Editing an antibody against a bacterial methyltransferase

The target is a bacterial methylated-DNA--protein-cysteine methyltransferase.

Target sequence: MYNARKEVFTMKYTTPFGPIWLAASDKGITEVAFEPLPESENNVLLQQASRQLSEYFAGTRRHFELPLDYQGTAFQEAAWQGLLTIPYGTTWNYQELATAIGRPKAIRAVGQANRRNPLAILIPCHRVIGKNGKMTGYGGPSEAGLRFKEQLLALERQSRQSS

Starting antibody Fv, with heavy and light chains each numbered sequentially: VH: QVQLVESGAEVKKPGSSVKVSCKASGGTFSTFGISWVRQAPGQGPEWMGGIIPYLNILKYAPKFQGRVTITADDFAGTVYMELSSLRSEDTAMYYCAKLLGNPSPYYMDVWGKGTTVTVSS VL: QSVLTQPPSVSAAPGQKVTISCSGSSSNIGLFAVSWYQQLPGTAPKLLIYDNDLRASGIPDRFSGSKSGTSATLGITGLQTGDEADYYCGTLDGSGTLGGVFGGGTKLTVL

The two are predicted to dock like this:
Amino acid sequence: MYNARKEVFTMKYTTPFGPIWLAASDKGITEVAFEPLPESENNVLLQQASRQLSEYFAGTRRHFELPLDYQGTAFQEAAWQGLLTIPYGTTWNYQELATAIGRPKAIRAVGQANRRNPLAILIPCHRVIGKNGKMTGYGGPSEAGLRFKEQLLALERQSRQSS
Amino acid sequence: QVQLVESGAEVKKPGSSVKVSCKASGGTFSTFGISWVRQAPGQGPEWMGGIIPYLNILKYAPKFQGRVTITADDFAGTVYMELSSLRSEDTAMYYCAKLLGNPSPYYMDVWGKGTTVTVSS
Amino acid sequence: QSVLTQPPSVSAAPGQKVTISCSGSSSNIGLFAVSWYQQLPGTAPKLLIYDNDLRASGIPDRFSGSKSGTSATLGITGLQTGDEADYYCGTLDGSGTLGGVFGGGTKLTVL
Repeated sequence: MYNARKEVFTMKYTTPFGPIWLAASDKGITEVAFEPLPESENNVLLQQASRQLSEYFAGTRRHFELPLDYQGTAFQEAAWQGLLTIPYGTTWNYQELATAIGRPKAIRAVGQANRRNPLAILIPCHRVIGKNGKMTGYGGPSEAGLRFKEQLLALERQSRQSS
Repeated sequence: QVQLVESGAEVKKPGSSVKVSCKASGGTFSTFGISWVRQAPGQGPEWMGGIIPYLNILKYAPKFQGRVTITADDFAGTVYMELSSLRSEDTAMYYCAKLLGNPSPYYMDVWGKGTTVTVSS
Repeated sequence: QSVLTQPPSVSAAPGQKVTISCSGSSSNIGLFAVSWYQQLPGTAPKLLIYDNDLRASGIPDRFSGSKSGTSATLGITGLQTGDEADYYCGTLDGSGTLGGVFGGGTKLTVL
């Protein structure tokens, strides 16, 4: 069945670590999901995202150049913008993220914002680890989500050493 | 290859405003982040602010908050910086610089050659 | 008053090695990646090092960068007279603005 909503475009992207699903509006990428999205048309933004993700997983791209169309509270958006500043191949704890956005007392709240990141990989929530090494997996503490995050971190660290 | 060209040098009176343009070529402008950096004679660079249109980010250094306005025209491939209420200490070389990737205002990989703004009475 | 502190000058003979330090705080260098810029007289700054230790395109391997704690270091080996320039470190300031900050600069003289 054809989806008549022109503002929402979707595609499946197969990563080396499992499939993801991307959504876009006319303005930018709106979602990276780990479960299937309603089938819809592809668009030029999703094609650009697919190419850049392929380069990222090949270890040749460290910085995405894609329009992102996220929406959240002012605090959530500040936290997501802080995530974008975490250097490739490194990790922060939640205290460091809270400090980076000028809210050093808001540790629990940045943790909640990190878990609500709509654009996994593109906004690098995988680069945040809990204070005692506690993992912040995609979609909660599932073993698959934790493994995917660990694989992203390993990819980035290996790629950084090779260059 | 991305190139950045600022508008020409300007001489201004105290209290007036200046608007400097930065035209980008050789890339997909909609994916550019641009910072504005100034450098007074004999001094180090000073970040004034930056815009990352594709992330809906616009930031100003606190020192310039209220006096600086940064805008972008995607069709023209141009970023503008307007500095108001000019003082003699605003005399400097003004640069625009392209940010490397999402979002990294600390990686300015392409710089314009700069333009001089002189504020004198 | 630069947030990032650099020595005002360093010097060494051709062929020798020099290091340039950049001291910051836990809210800037302690969190964010450091970049280094070379500014030859009468020119715009040029990116040398990004992500603490990665060389920008076209930069020879005698330029290197590192970061430890709240300090960063630019290393230059095999000094050439063409390396005479001002050198600036740069990073983000996490004091609530995520704005860019630069060091005050180091003048390198090759004697």

Every structure and binding outcome here comes from prediction rather than measurement.

Variant 1. Heavy asparagine 102 becomes serine, and light phenylalanine 32 becomes tyrosine. The asparagine hydrogen-bonds to and rests against target Phe64, while the phenylalanine touches target Thr85, Trp92 and Ala100. The pair is predicted to reduce affinity. Serine keeps only the backbone-to-backbone bond, and tyrosine loses Ala100. The shorter serine may grip less well, but the two effects cannot be separated here.

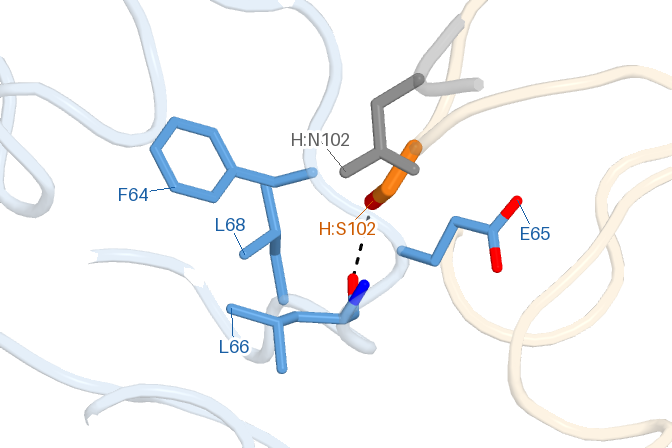
Heavy asparagine 102 to serine near target Phe64, Glu65 and Leu66, with the old side chain gray, the new one orange and target residues blue. Each close-up shows one of several predicted models, with close polar atoms joined by dashes; some don't hold up in repeat predictions, and the text doesn't count them.

Variant 2. Light leucine 31, which lies against target Trp92, Glu96, Thr99 and Ala100, becomes tyrosine. The model suggests that this leaves affinity far lower than before. Tyrosine adds a backbone hydrogen bond to Trp92 but loses Ala100. A large ring may suit this largely helical surface less well than a compact aliphatic side chain.

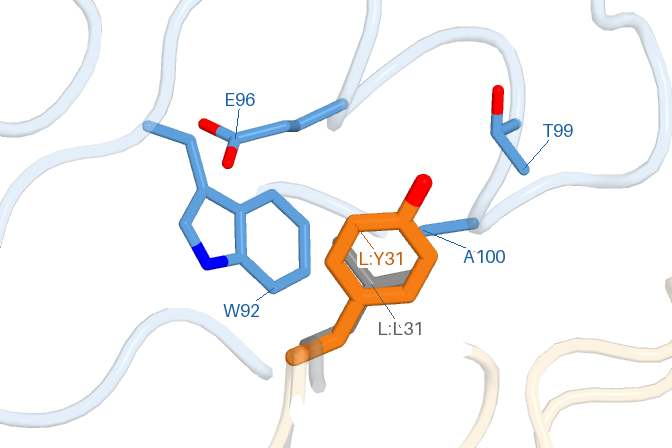
Light leucine 31 to tyrosine, with target Trp92, Glu96, Thr99 and Ala100.

Variant 3. The edits are heavy proline 105 to isoleucine and light leucine 92 to lysine. The proline has no consistent target contact, and the leucine touches target Thr85. With both, the binder appears to bind more tightly in the model. Isoleucine now meets Thr85, as does heavy Tyr106, while lysine only grazes target Ala100. Fuller packing around the threonine may explain the gain, though neither edit can be credited alone. Both enter the working design.

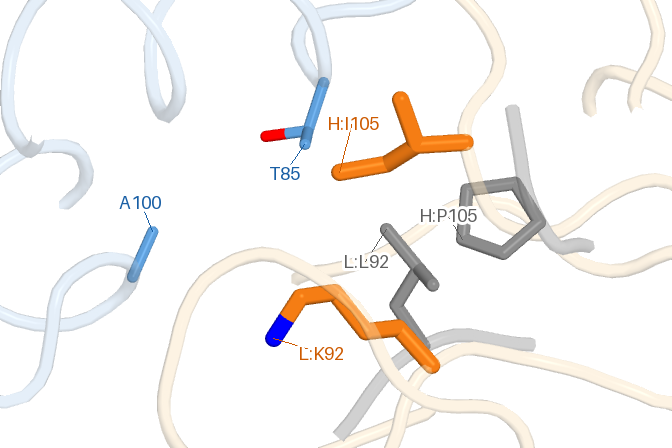
Heavy proline 105 to isoleucine and light leucine 92 to lysine, with target Thr85 and Ala100.

Variant 4. Light leucine 54, in CDR-L2, becomes glutamate. The leucine leans on target Arg62 and Arg160. The edit is classed as affinity-reducing in the prediction. Glutamate forms a salt bridge with Arg62 but leaves Arg160, and heavy Lys98 loses its bridge to target Glu65. With light Asp51 and Asp53 already nearby, another acid may not repay the lost nonpolar contact.

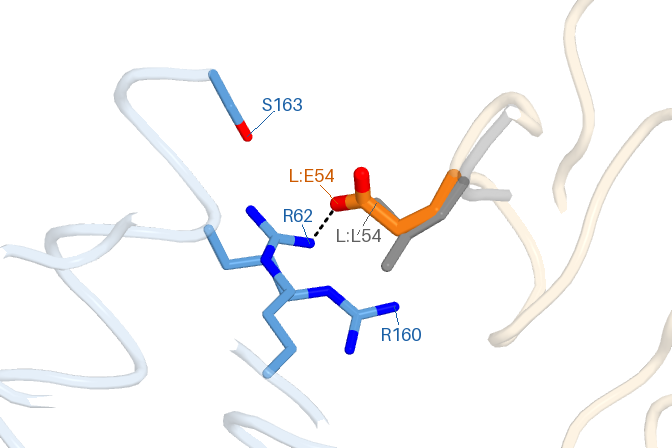
Light leucine 54 to glutamate, with target Arg62, Arg160 and Ser163.

Variant 5. Heavy asparagine 102 and heavy serine 104, both in CDR-H3, become aspartate. The asparagine hydrogen-bonds to the target backbone from Phe64 to Leu66, while the serine brushes target His63 and Leu84. The model suggests much lower affinity and cannot place the binder reliably. Aspartate lacks asparagine's side-chain hydrogen-bond donor, and two new acids near target Glu65 could be repelled, though both explanations are tentative.

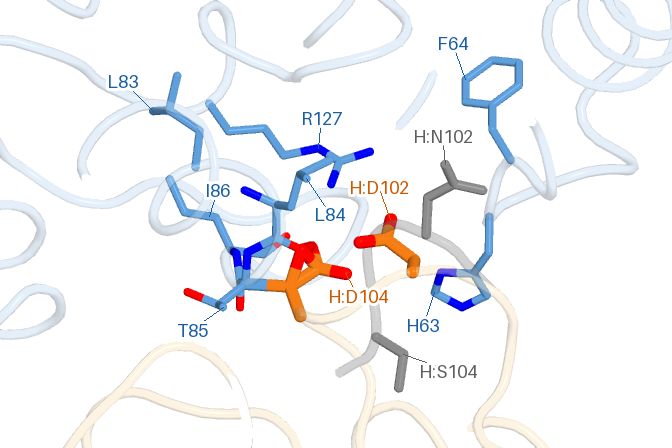
Heavy asparagine 102 and serine 104 to aspartate, with target His63, Phe64, Leu84 and Thr85.

Variant 6. Light leucine 31, still touching target Trp92, Glu96, Thr99 and Ala100, becomes isoleucine. The binder is predicted to bind about as tightly as before. Isoleucine keeps only Thr99 and Ala100, while several heavy-chain contacts come and go. A similarly sized aliphatic residue seems tolerable here, but the working design keeps leucine.

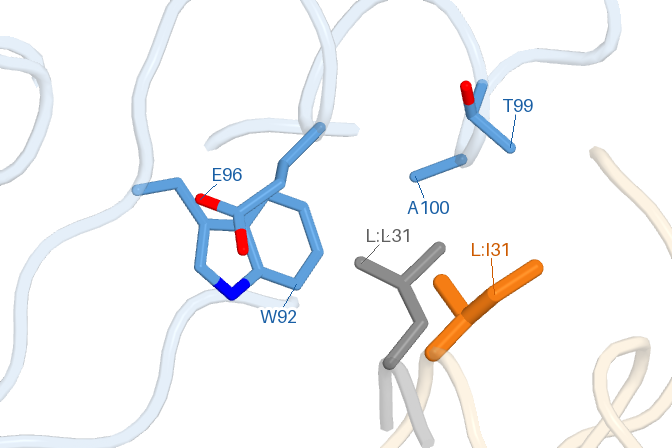
Light leucine 31 to isoleucine, with target Trp92, Glu96, Thr99 and Ala100.

Variant 7. Heavy serine 104, at the fringe of target His63 and Leu84, becomes proline. The prediction classes this as affinity-enhancing. Proline makes no lasting target contact itself, but heavy Asn102 gains a backbone-to-backbone bond with target Leu66, and heavy Pro103 reaches target Leu68. Some contacts with target Glu65 disappear. Proline restricts the backbone, so it probably holds CDR-H3 in a useful shape. It joins the working design.

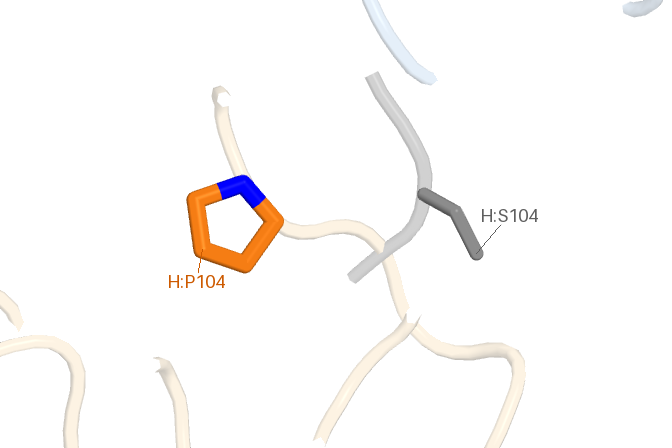
Heavy serine 104 to proline, with the old binder laid onto the new pose and no target residue close enough to draw.

Variant 8. Heavy glycine 101, which only skims target Glu65, becomes glutamine. The model puts affinity far below that of the working design. Glutamine reaches target His63, but heavy Tyr106 loses target Thr85, and light Leu31 loses its backbone bond to target Trp92. The loop may need glycine's small size or backbone freedom.

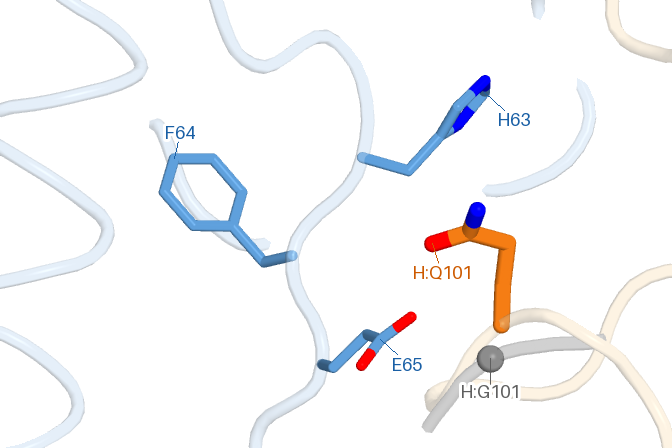
Heavy glycine 101 to glutamine, with target His63, Phe64 and Glu65.

Variant 9. Heavy glycine 101 to glutamine is now paired with light glycine 99 to leucine. The heavy glycine skims target Glu65, and the light one has no regular contact. With these edits, predicted binding is much weaker. Glutamine touches and hydrogen-bonds to target His63, while leucine finds no steady partner. Since glutamine alone also brings a large loss, it is the likelier cause, despite its new bond.

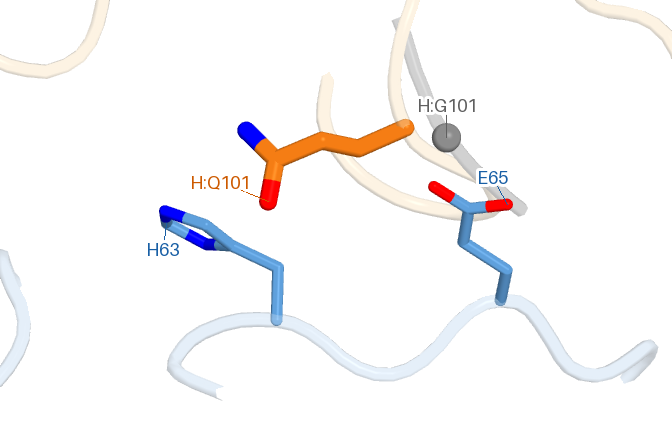
Heavy glycine 101 to glutamine, with target His63 and Glu65.

Variant 10. Heavy proline 103, nestled against target Leu68 and Leu84, becomes valine. The edit is predicted to be affinity-reducing. Valine touches target His63 instead of the leucines, and heavy Asn102 loses its backbone bond to target Leu66. Proline likely supplies both a nonpolar contact and a bend that positions its neighbour.

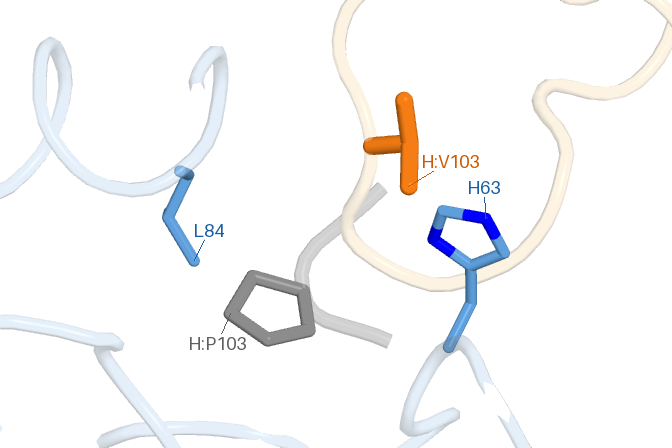
Heavy proline 103 to valine, with the old binder laid onto the new pose beside target His63 and Leu84.

Variant 11. Light phenylalanine 32 to tyrosine is tried alone. The phenylalanine sits against target Thr85, Trp92 and Ala100. The model suggests higher affinity than before. Tyrosine keeps Thr85 and Trp92 but loses Ala100, while heavy Ile105 and Tyr107 gain target His63 and heavy Tyr54 hydrogen-bonds to the backbone of target Leu68. The hydroxyl shows no bond of its own, so the benefit may be indirect. Tyrosine enters the working design. This casts suspicion on the serine in variant 1, although the background has since changed.

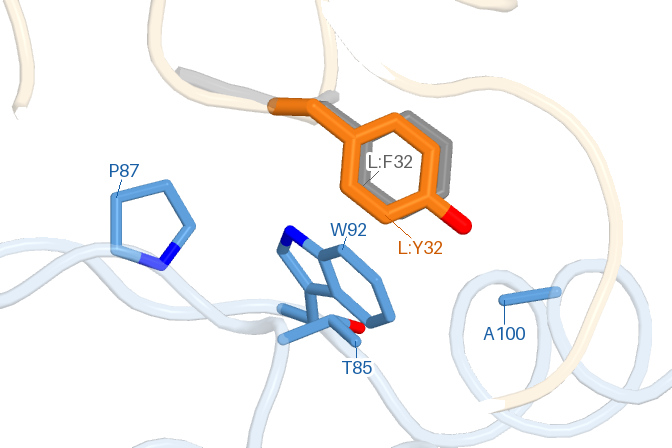
Light phenylalanine 32 to tyrosine, with target Thr85, Pro87, Trp92 and Ala100.

Variant 12. Heavy isoleucine 57, in CDR-H2 and touching target Gln81, becomes valine. The modelled binder appears to hold the target about as tightly. Valine, one carbon smaller, hardly reaches Gln81, suggesting that this contact contributes little. Isoleucine stays.

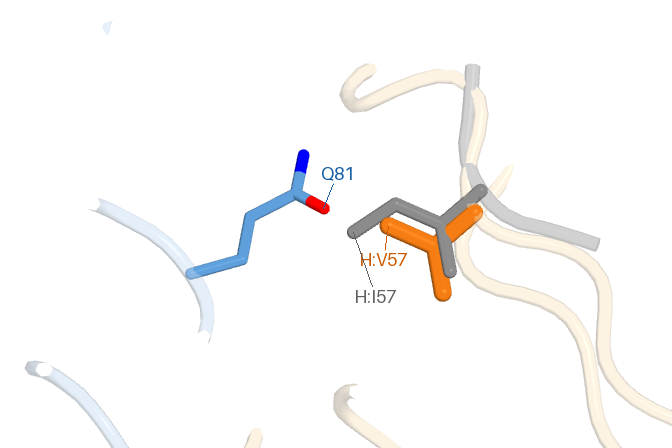
Heavy isoleucine 57 to valine, with target Gln81.

Variant 13. The edits are heavy tyrosine 107 to arginine and light alanine 33 to valine. The tyrosine rests on target His63 and the alanine on target Pro87. Together they are predicted to reduce affinity sharply. Arginine makes no stable contact, valine still meets Pro87, and the binder shifts, breaking heavy Asn102's backbone bond to target Leu66. The lost aromatic contact, crowding at Pro87, or both could be responsible.

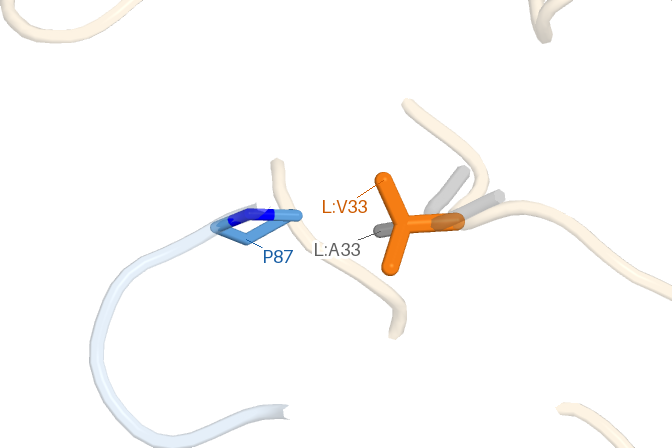
Light alanine 33 to valine near target Pro87, with the old binder laid onto the new pose.

Variant 14. Light glycine 96, in CDR-L3 and just within reach of target Thr85 and Ala100, becomes aspartate. The model leaves affinity roughly where it was. Aspartate only brushes Ala100, so its charge probably sits at the rim with little to gain or lose. The working design keeps glycine.

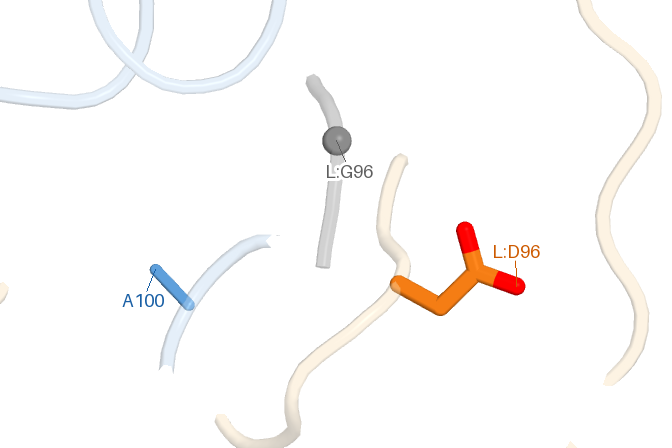
Light glycine 96 to aspartate near target Ala100, with the old binder laid onto the new pose.

Variant 15. Heavy tyrosine 106, which presses on target Thr85, becomes leucine. With this edit, the binder is expected to bind less tightly. Leucine has no persistent target contact, and heavy Tyr54 loses its hold on target Pro67 and Leu68. The ring's reach and flat shape seem to matter more than nonpolar character alone.

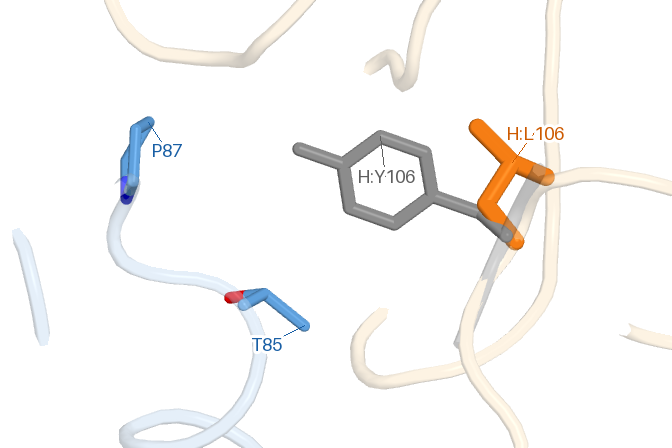
Heavy tyrosine 106 to leucine, with target Thr85 and Pro87.

Variant 16. Heavy tyrosine 106 becomes arginine, and light leucine 54 becomes phenylalanine. The old residues touch target Thr85 and Arg62, respectively. The prediction is a large loss of affinity, with no dependable binding arrangement. Both positions have already resisted other replacements, but the contacts cannot tell us which edit matters here.

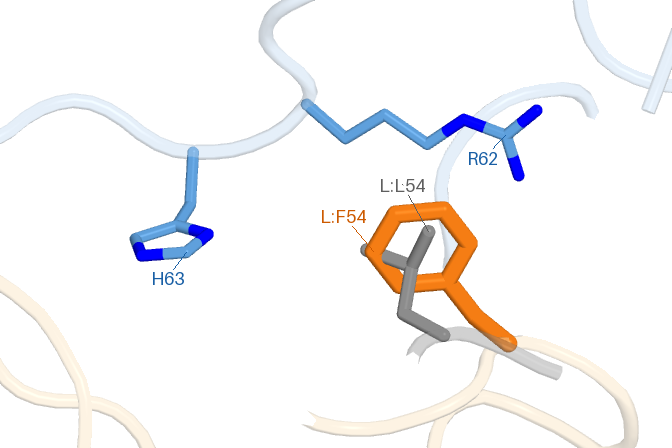
Light leucine 54 to phenylalanine, with target Arg62 and His63.

Variant 17. The edits are heavy threonine 31 to histidine and light alanine 33 to leucine. The threonine grazes target Pro67, and the alanine touches target Pro87. The model suggests far lower affinity. Histidine settles against Pro67 and leucine keeps Pro87, but heavy Asn102 loses packing against target Glu65 and Leu66, and heavy Tyr107 leaves target His63. As in variant 13, a larger light residue 33 may push the partners apart, although it is never tested alone.

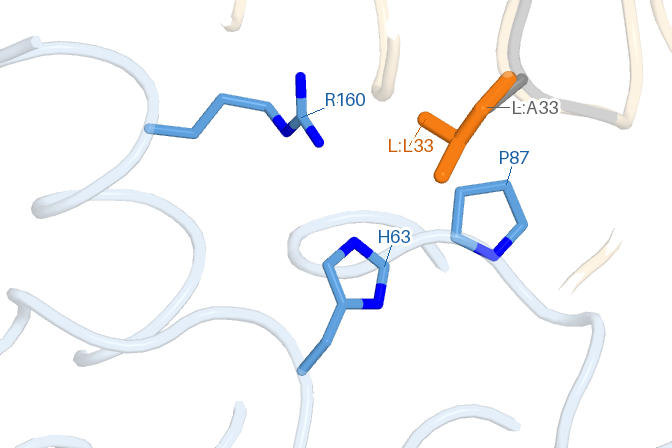
Light alanine 33 to leucine, with target His63, Pro87 and Arg160.

The best design overall is variant 11, predicted to bind far better than the start, with a confidently modelled interface. It carries heavy serine 104 to proline, heavy proline 105 to isoleucine, light phenylalanine 32 to tyrosine and light leucine 92 to lysine.

Final sequence: VH: QVQLVESGAEVKKPGSSVKVSCKASGGTFSTFGISWVRQAPGQGPEWMGGIIPYLNILKYAPKFQGRVTITADDFAGTVYMELSSLRSEDTAMYYCAKLLGNPPIYYMDVWGKGTTVTVSS VL: QSVLTQPPSVSAAPGQKVTISCSGSSSNIGLYAVSWYQQLPGTAPKLLIYDNDLRASGIPDRFSGSKSGTSATLGITGLQTGDEADYYCGTKDGSGTLGGVFGGGTKLTVL

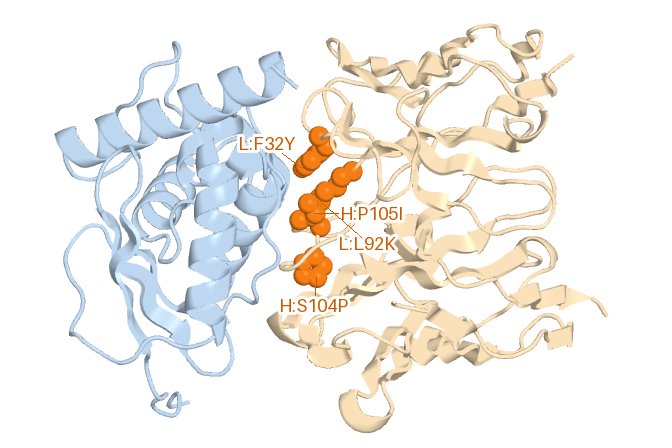
The final complex, with the target pale blue, the binder pale orange and side chains that differ from the start as orange spheres.

For this target, the predictions favor a well-shaped CDR-H3 against the loop from target His63 to Leu68. That means glycine at heavy 101, asparagine at heavy 102 with its backbone bonded to target Leu66, and prolines at heavy 103 and 104. Heavy Ile105 and Tyr107 cover target His63, while heavy Tyr54 holds target Pro67 and Leu68.

Around target Thr85 and Trp92, they favor tyrosines at heavy 106 and light 32, supported by light Lys92 and a compact aliphatic residue at light 31. Target Arg62 and Arg160 pair with light Asp51 and Asp53, whose salt bridges go untested, and leucine is preferred beside them at light 54.

The predictions argue against glutamine at heavy 101, tyrosine at light 31, another acid at light 54, and replacing heavy Pro103 or Tyr106. Paired edits also counsel against acids at heavy 102 and 104 and extra bulk at light 33. A new hydrogen bond or salt bridge is no guarantee of a predicted gain.